# A nanobody against the strand and helices of a lipid-transfer protein

The surface covered by this nanobody comprised an extended N-terminal strand, a helical stretch bearing acidic side chains, and a neighbouring hydrophobic patch. It belonged to a non-specific lipid-transfer protein from Solanum. All structures were predicted, and the binding outcomes were computed from them rather than measured.

Target sequence: MSLCFVLANADVECTDVISNLFPCQGFLMNGDKSPSVACCSGAQTIAKQFQDSEKPDRESICLCLKNAAINLPIDLKKAAMLPLLCNFTTTIRIDPNVDCTK

Starting nanobody: EVQLVESGGGLVQPGGSLRLSCAASGFTFGPFEVIGWVRRAPGKGEELVARVLLYDGGTSYADSVKGRFTISADISKNTAYLQMNSLRVEDTAVYYCARIFRPLGSRRYLFEYWGQGTLVTVSS

Backbone model:
Amino acid sequence: MSLCFVLANADVECTDVISNLFPCQGFLMNGDKSPSVACCSGAQTIAKQFQDSEKPDRESICLCLKNAAINLPIDLKKAAMLPLLCNFTTTIRIDPNVDCTK
Amino acid sequence: EVQLVESGGGLVQPGGSLRLSCAASGFTFGPFEVIGWVRRAPGKGEELVARVLLYDGGTSYADSVKGRFTISADISKNTAYLQMNSLRVEDTAVYYCARIFRPLGSRRYLFEYWGQGTLVTVSS
């Protein structure tokens, strides 16, 4: 299967945010014991984009992750461990109760 | 082998409708996946026409098709769909279904699990 490229607009959309976490489905929801390399790469990319973004985009990223945590059976303990397990730091959380105004 | 298999293309007159299907083979859809339709017209590059986030049904469309095309998915059937209404001659293309990924901060979408595509011809 070949990869192909199409130019995208700069806007942050939840389809883009959540697709970066696709490799984490097994770890976050399906019993895998540790995050894969691809999962860690996706999580690091989200954390970096969050850090590099202005407030409106930071809130959008946060809301995308919050909505996923509300609507899906995400293991919140494992989600909280991603920064440690993947060797990055972040203030963003995958948590149904997070306050995205910060 | 892991792939997405497209079907439903054909010849239709302007103003007509077609429904394309995209069935996953060798894997099952998960809630974090984004499935989309890309088209390639003769002599033109690829255009991403529609995307859907599977767990909540959130969609995004290219301006060229907005209001005429509707993307959807049925996770239980492992299938995504593109309903194409009010078809125009310029919609003539091979349509490919793909799993879509955009590294945040990138200006590019990456597309995985291409099939052979399905030809849509809009002609009087």

Numbering runs sequentially along each chain and follows no antibody scheme. Every substitution was in the binder, and each variant was compared with its parent, the best design up to that point.

## Loops over the helical face

L53I+R102Q had a strongly negative predicted effect. In the parent, CDR2 Leu53 lay against target Cys14, Thr15 and Ile18, while CDR3 Arg102 formed a salt bridge with target Asp16. Glutamine cannot supply that charge, but the variant could not be placed reliably on the target, and neither substitution was isolated.

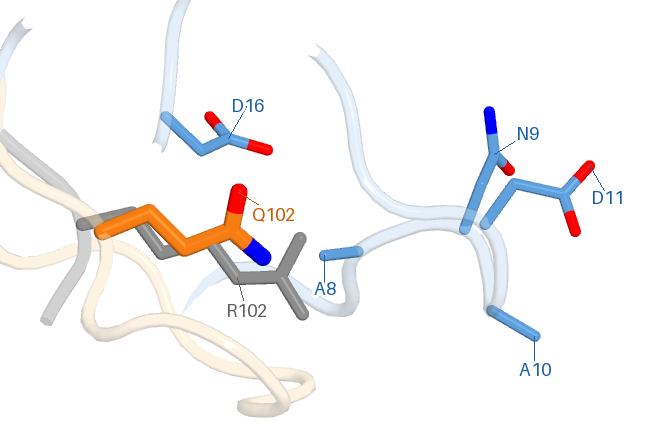
R102Q is shown near target Asn9 and Asp16, with the old side chain gray, the new one orange and target residues blue. Throughout, dashed lines are the polar contacts of just the one model drawn; the text goes by what most predictions agree on, which may be fewer bonds.

The predicted effect of F32K+L104Q+F111I was also strongly negative. CDR1 Phe32 had occupied the hydrophobic patch around target Ile18, Leu21, Phe22 and Leu72. In CDR3, Leu104 had met target Val17 and Ile46, and Phe111 target Cys4 and Val6. No dependable complex emerged, plausibly because lysine and glutamine are costly to bury against nonpolar surfaces.

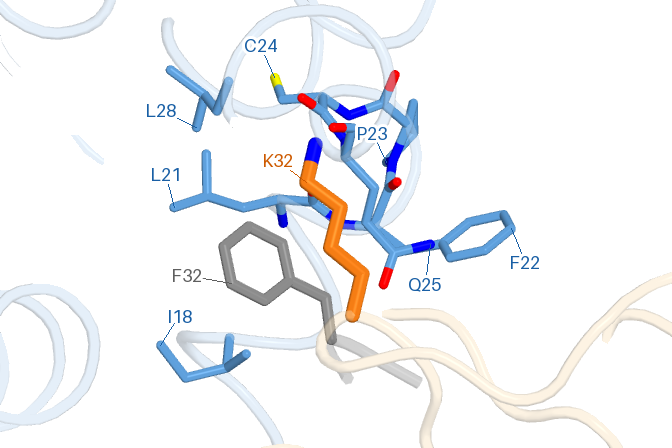
F32K is laid onto the parent's pose beside target Ile18, Leu21, Phe22 and Gln25.

G58L+F101L+E112Y produced a large positive predicted effect and became the parent. Where glycine had only grazed target Thr15, CDR2 Leu58 now rested on Cys14 and Thr15. CDR3 Tyr112 covered target Met1 and Leu3, nonpolar residues that glutamate had scarcely reached, while Leu101 kept the contacts of phenylalanine with target Ser19 and Asn20. Binder Tyr113 also gained backbone pairing with target Ser2. The added packing probably helped, although the credit could not be divided.

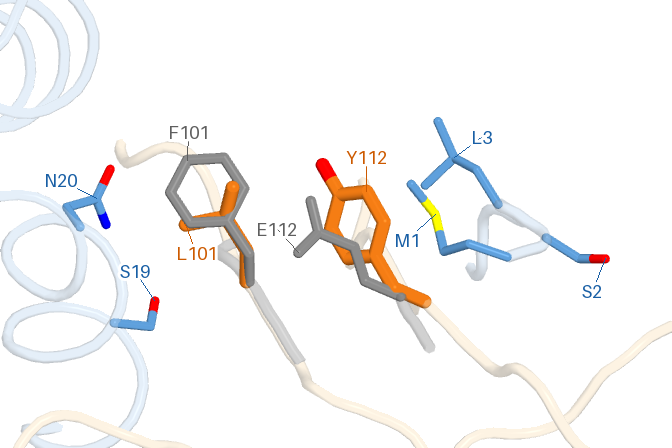
F101L+E112Y is shown with target Met1, Leu3, Ser19 and Asn20.

For L58R+R107K, the predicted effect was negative. Binder Arg58 still touched target Cys14 and Thr15, and CDR3 Lys107 retained the backbone bond to target Ala8. Elsewhere, hydrogen bonds from binder Ser60 to target Glu13 and from binder Arg102 to target Ser19 disappeared, suggesting an indirect cost.

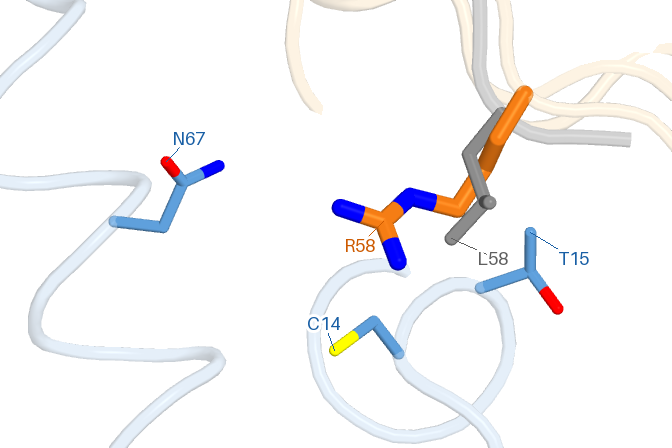
L58R is shown beside target Cys14, Thr15 and Asn67.

E33R+R102W+L104R was strongly negative in its predicted effect and yielded no trustworthy arrangement. CDR1 Glu33 had lain against target Phe22. Tryptophan at binder position 102 removed the charge facing target Asp16, and arginine at 104 introduced one where leucine had met target Val17 and Ile46. Either mismatch could have contributed.

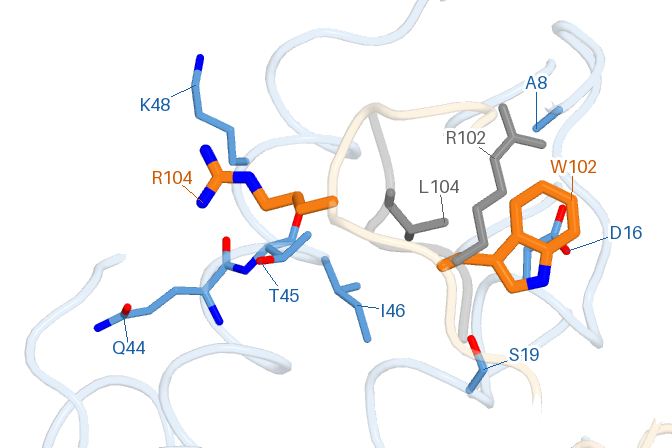
R102W+L104R is overlaid on the parent's pose near target Asp16, Ser19, Thr45 and Ile46.

L53N alone had a large negative predicted effect. The binder's leucine had nestled against target Thr15 and Ile18, whereas the variant had no well-defined placement. Asparagine is similar in size but polar, so this CDR2 position appeared to need hydrophobic character.

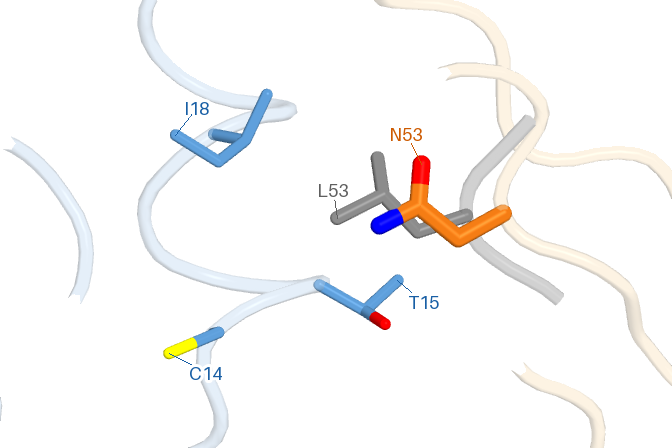
L53N is shown with target Cys14, Thr15 and Ile18.

With E33A+R107G+Y112D, the predicted effect was again strongly negative, and the binding geometry was uncertain. Alanine shortened the side chain facing target Phe22, and aspartate put a charge where tyrosine had covered target Met1 and Leu3. Glycine may also have loosened the backbone that paired with target Ala8.

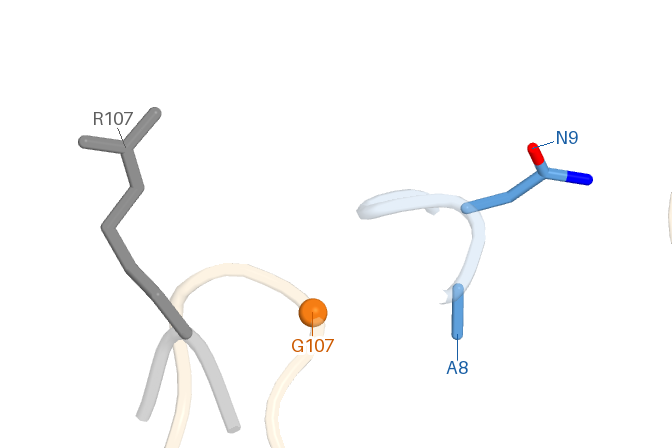
R107G is shown next to target Ala8 and Asn9.

## CDR1 and the hydrophobic patch

G30Q+E33L had a positive predicted effect, and both substitutions were carried forward. Binder Gly30 had hardly reached target Gln25, but glutamine hydrogen-bonded to it and touched Phe22. Binder Leu33 met target Phe22 as glutamate had, offering the ring a nonpolar partner. Longer reach, better-matched chemistry or both could explain the gain.

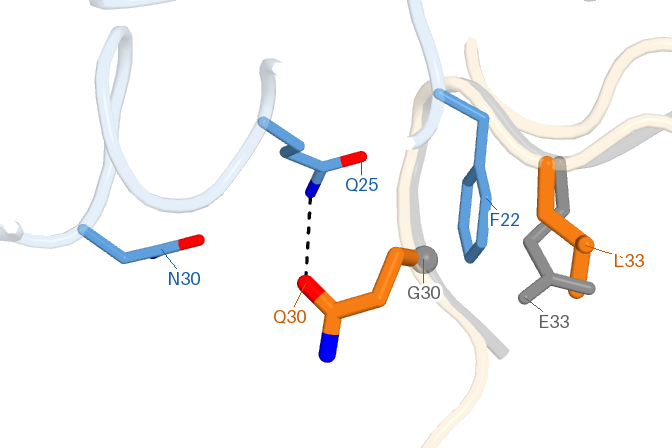
G30Q+E33L is shown with target Phe22, Gln25 and Asn30.

The predicted effect of F32L was positive too, making this variant the parent. Like phenylalanine, leucine contacted target Ile18, Leu21, Phe22, Gln25, Met29 and Leu72, and its backbone still bonded to Gln25. Nearby, binder Gln30 moved its hydrogen bond from target Gln25 to Asn30 and left Phe22. The smaller side chain may have fitted more comfortably, though the contacts alone did not explain the improvement.

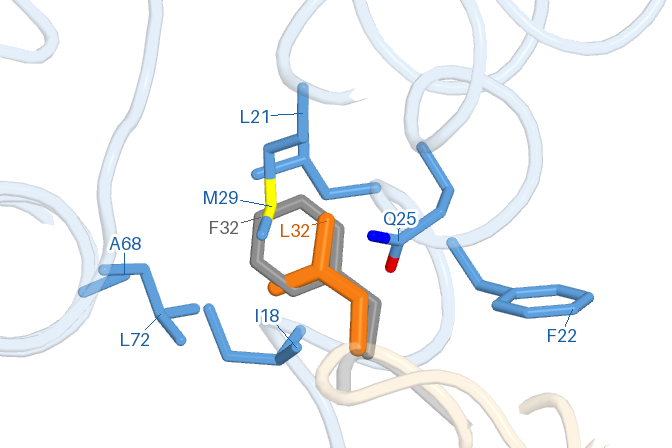
F32L is shown among target Ile18, Leu21, Phe22, Met29 and Leu72.

L32F+I100T+R107G gave a large negative predicted effect, with no reliable complex. It undid the favorable leucine, made CDR3 position 100 more polar where isoleucine had only brushed target Ser19, and removed an arginine that touched target Ala10 and paired with Ala8. Both variants carrying R107G fared badly, consistent with a cost of flexibility, but neither tested it alone.

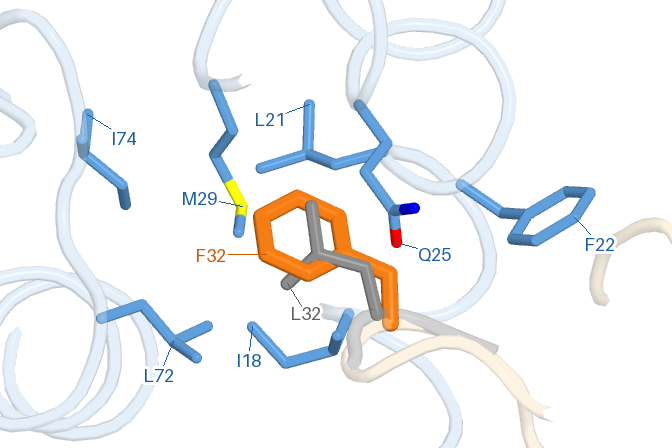
L32F is shown with target Ile18, Phe22, Met29, Leu72 and Ile74.

## CDR3 along the strand and the acidic site

For Y109R+L110H, the predicted effect was essentially neutral, and the parent was retained. Binder Arg109 kept the backbone pairing with target Val6 and replaced tyrosine's hydrogen bond to Asp16 with a salt bridge. Binder His110 preserved leucine's contact with target Phe5 and added Leu3, while the backbone bond from binder Leu104 to target Asn20 was lost. An extra salt bridge thus did not guarantee a net gain.

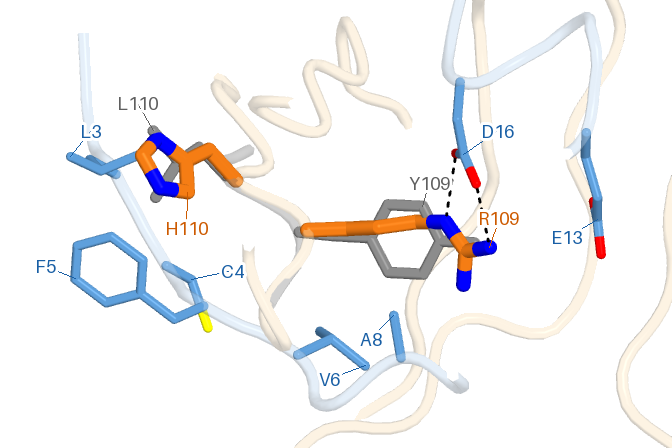
Y109R+L110H is shown with target Leu3, Phe5, Val6 and Asp16.

R102G by itself had a strongly negative predicted effect. Arginine had touched target Ala8, hydrogen-bonded to the backbone of Asn9 and Asp11, and paired with the charge of Asp16, while its own backbone bonded to Ser19 and Asn20. Glycine kept only the Ser19 bond. Binder Pro103 and Tyr109 moved against target Asp16, but apparently could not replace this polar network.

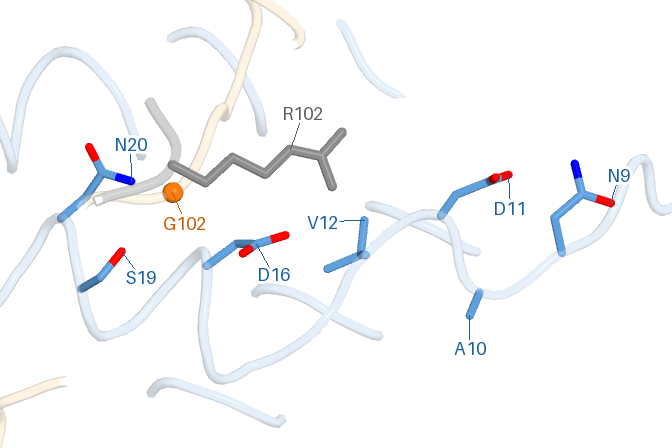
R102G is shown with target Asn9, Asp11, Asp16, Ser19 and Asn20.

## Across the helices and the strand

The predicted effect of L32I+L101T+Y113F was large and negative. Binder Ile32 lost leucine's contacts with target Ile18 and Met29 and the backbone bond to Gln25. Binder Thr101 largely withdrew from target Ser19 and Asn20, and Phe113 did not maintain tyrosine's hold on target Ser2 and Cys4. Isoleucine and threonine branch close to the backbone and may have fitted less well than leucine, but the losses were too dispersed to blame one site.

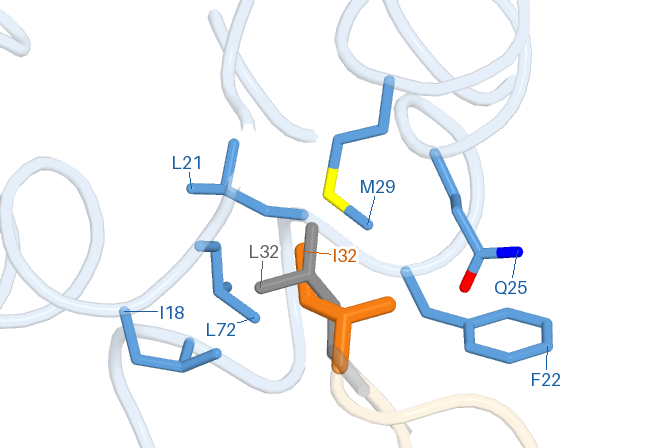
L32I is shown with target Ile18, Leu21, Phe22, Gln25 and Met29.

Y55K+R99Y likewise had a strongly negative predicted effect. CDR2 Tyr55 had lain on target Ala68, Asn71 and Leu72 and hydrogen-bonded to Asn67 and the Ala68 backbone, while CDR3 Arg99 had leaned on target Phe22. Lysine offers no comparable flat surface, but without a credible model of the complex the cause remained open.

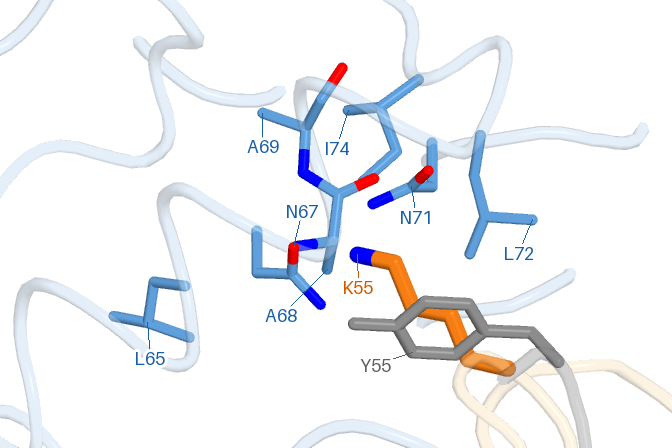
Y55K is laid onto the parent's pose near target Asn67, Ala68, Asn71 and Leu72.

L53F+R108M+L110M brought a large negative predicted effect and left the binder's placement unresolved. Binder Leu53 had contacted target Ile18, and CDR3 Arg108 and Leu110 had both rested on target Phe5. Phenylalanine may have been too bulky at position 53, or the methionines may have suited the strand poorly.

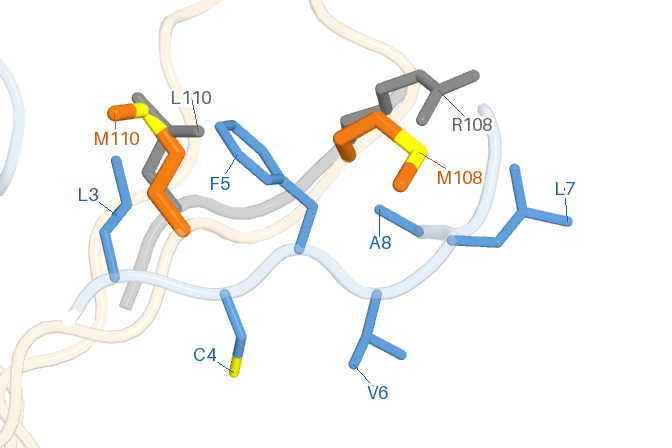
R108M+L110M is shown along the target strand around Phe5.

L53M+Y113N was about neutral in its predicted effect and was not carried forward. Binder Met53 kept the contact with target Ile18 and extended to Cys14 and Thr15, whereas Asn113 lost the contacts with target Ser2 and Cys4. A gain may have offset a loss, or both changes may have mattered little.

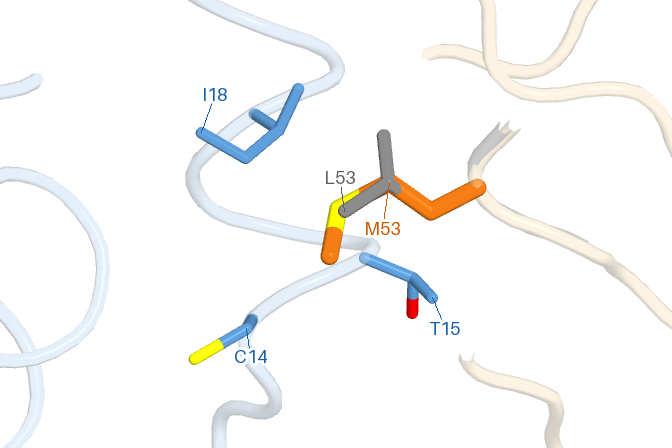
L53M is shown beside target Cys14, Thr15 and Ile18.

## The whole interface

The best design carried G30Q+F32L+E33L+G58L+F101L+E112Y. Relative to the start, the combined predicted effect was strongly positive, and the interface was modelled with confidence.

Final nanobody: EVQLVESGGGLVQPGGSLRLSCAASGFTFQPLLVIGWVRRAPGKGEELVARVLLYDGLTSYADSVKGRFTISADISKNTAYLQMNSLRVEDTAVYYCARILRPLGSRRYLFYYWGQGTLVTVSS

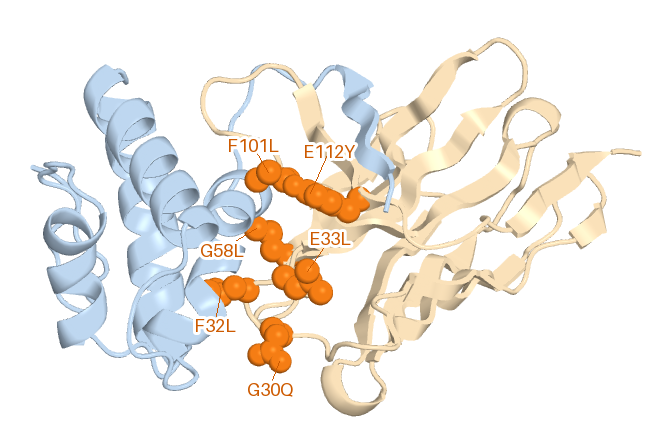
The final complex is shown with the target pale blue, the binder pale orange and the side chains that differ from the start as orange spheres.

The predictions favored a binder with Arg102 facing target Asp16, accompanied by well-fitted nonpolar contacts. Single substitutions gave the clearest support: arginine over glycine at binder position 102, leucine over phenylalanine at 32, and leucine over asparagine at 53, where methionine also appeared tolerable. Grouped substitutions supported binder Gln30 and Leu33 in CDR1, Leu58 and Leu101 on the helical face, and Tyr112 over target Met1 and Leu3.

Less directly, the predictions favored retaining binder Tyr55, Leu104 and the backbone pairing of CDR3 with the target strand, while positions 109 and 110 accepted change. They disfavored combinations that put polar or charged residues at binder positions 32 and 104, aspartate at 112, glycine at 107, or side chains branched near the backbone at 32 and 101.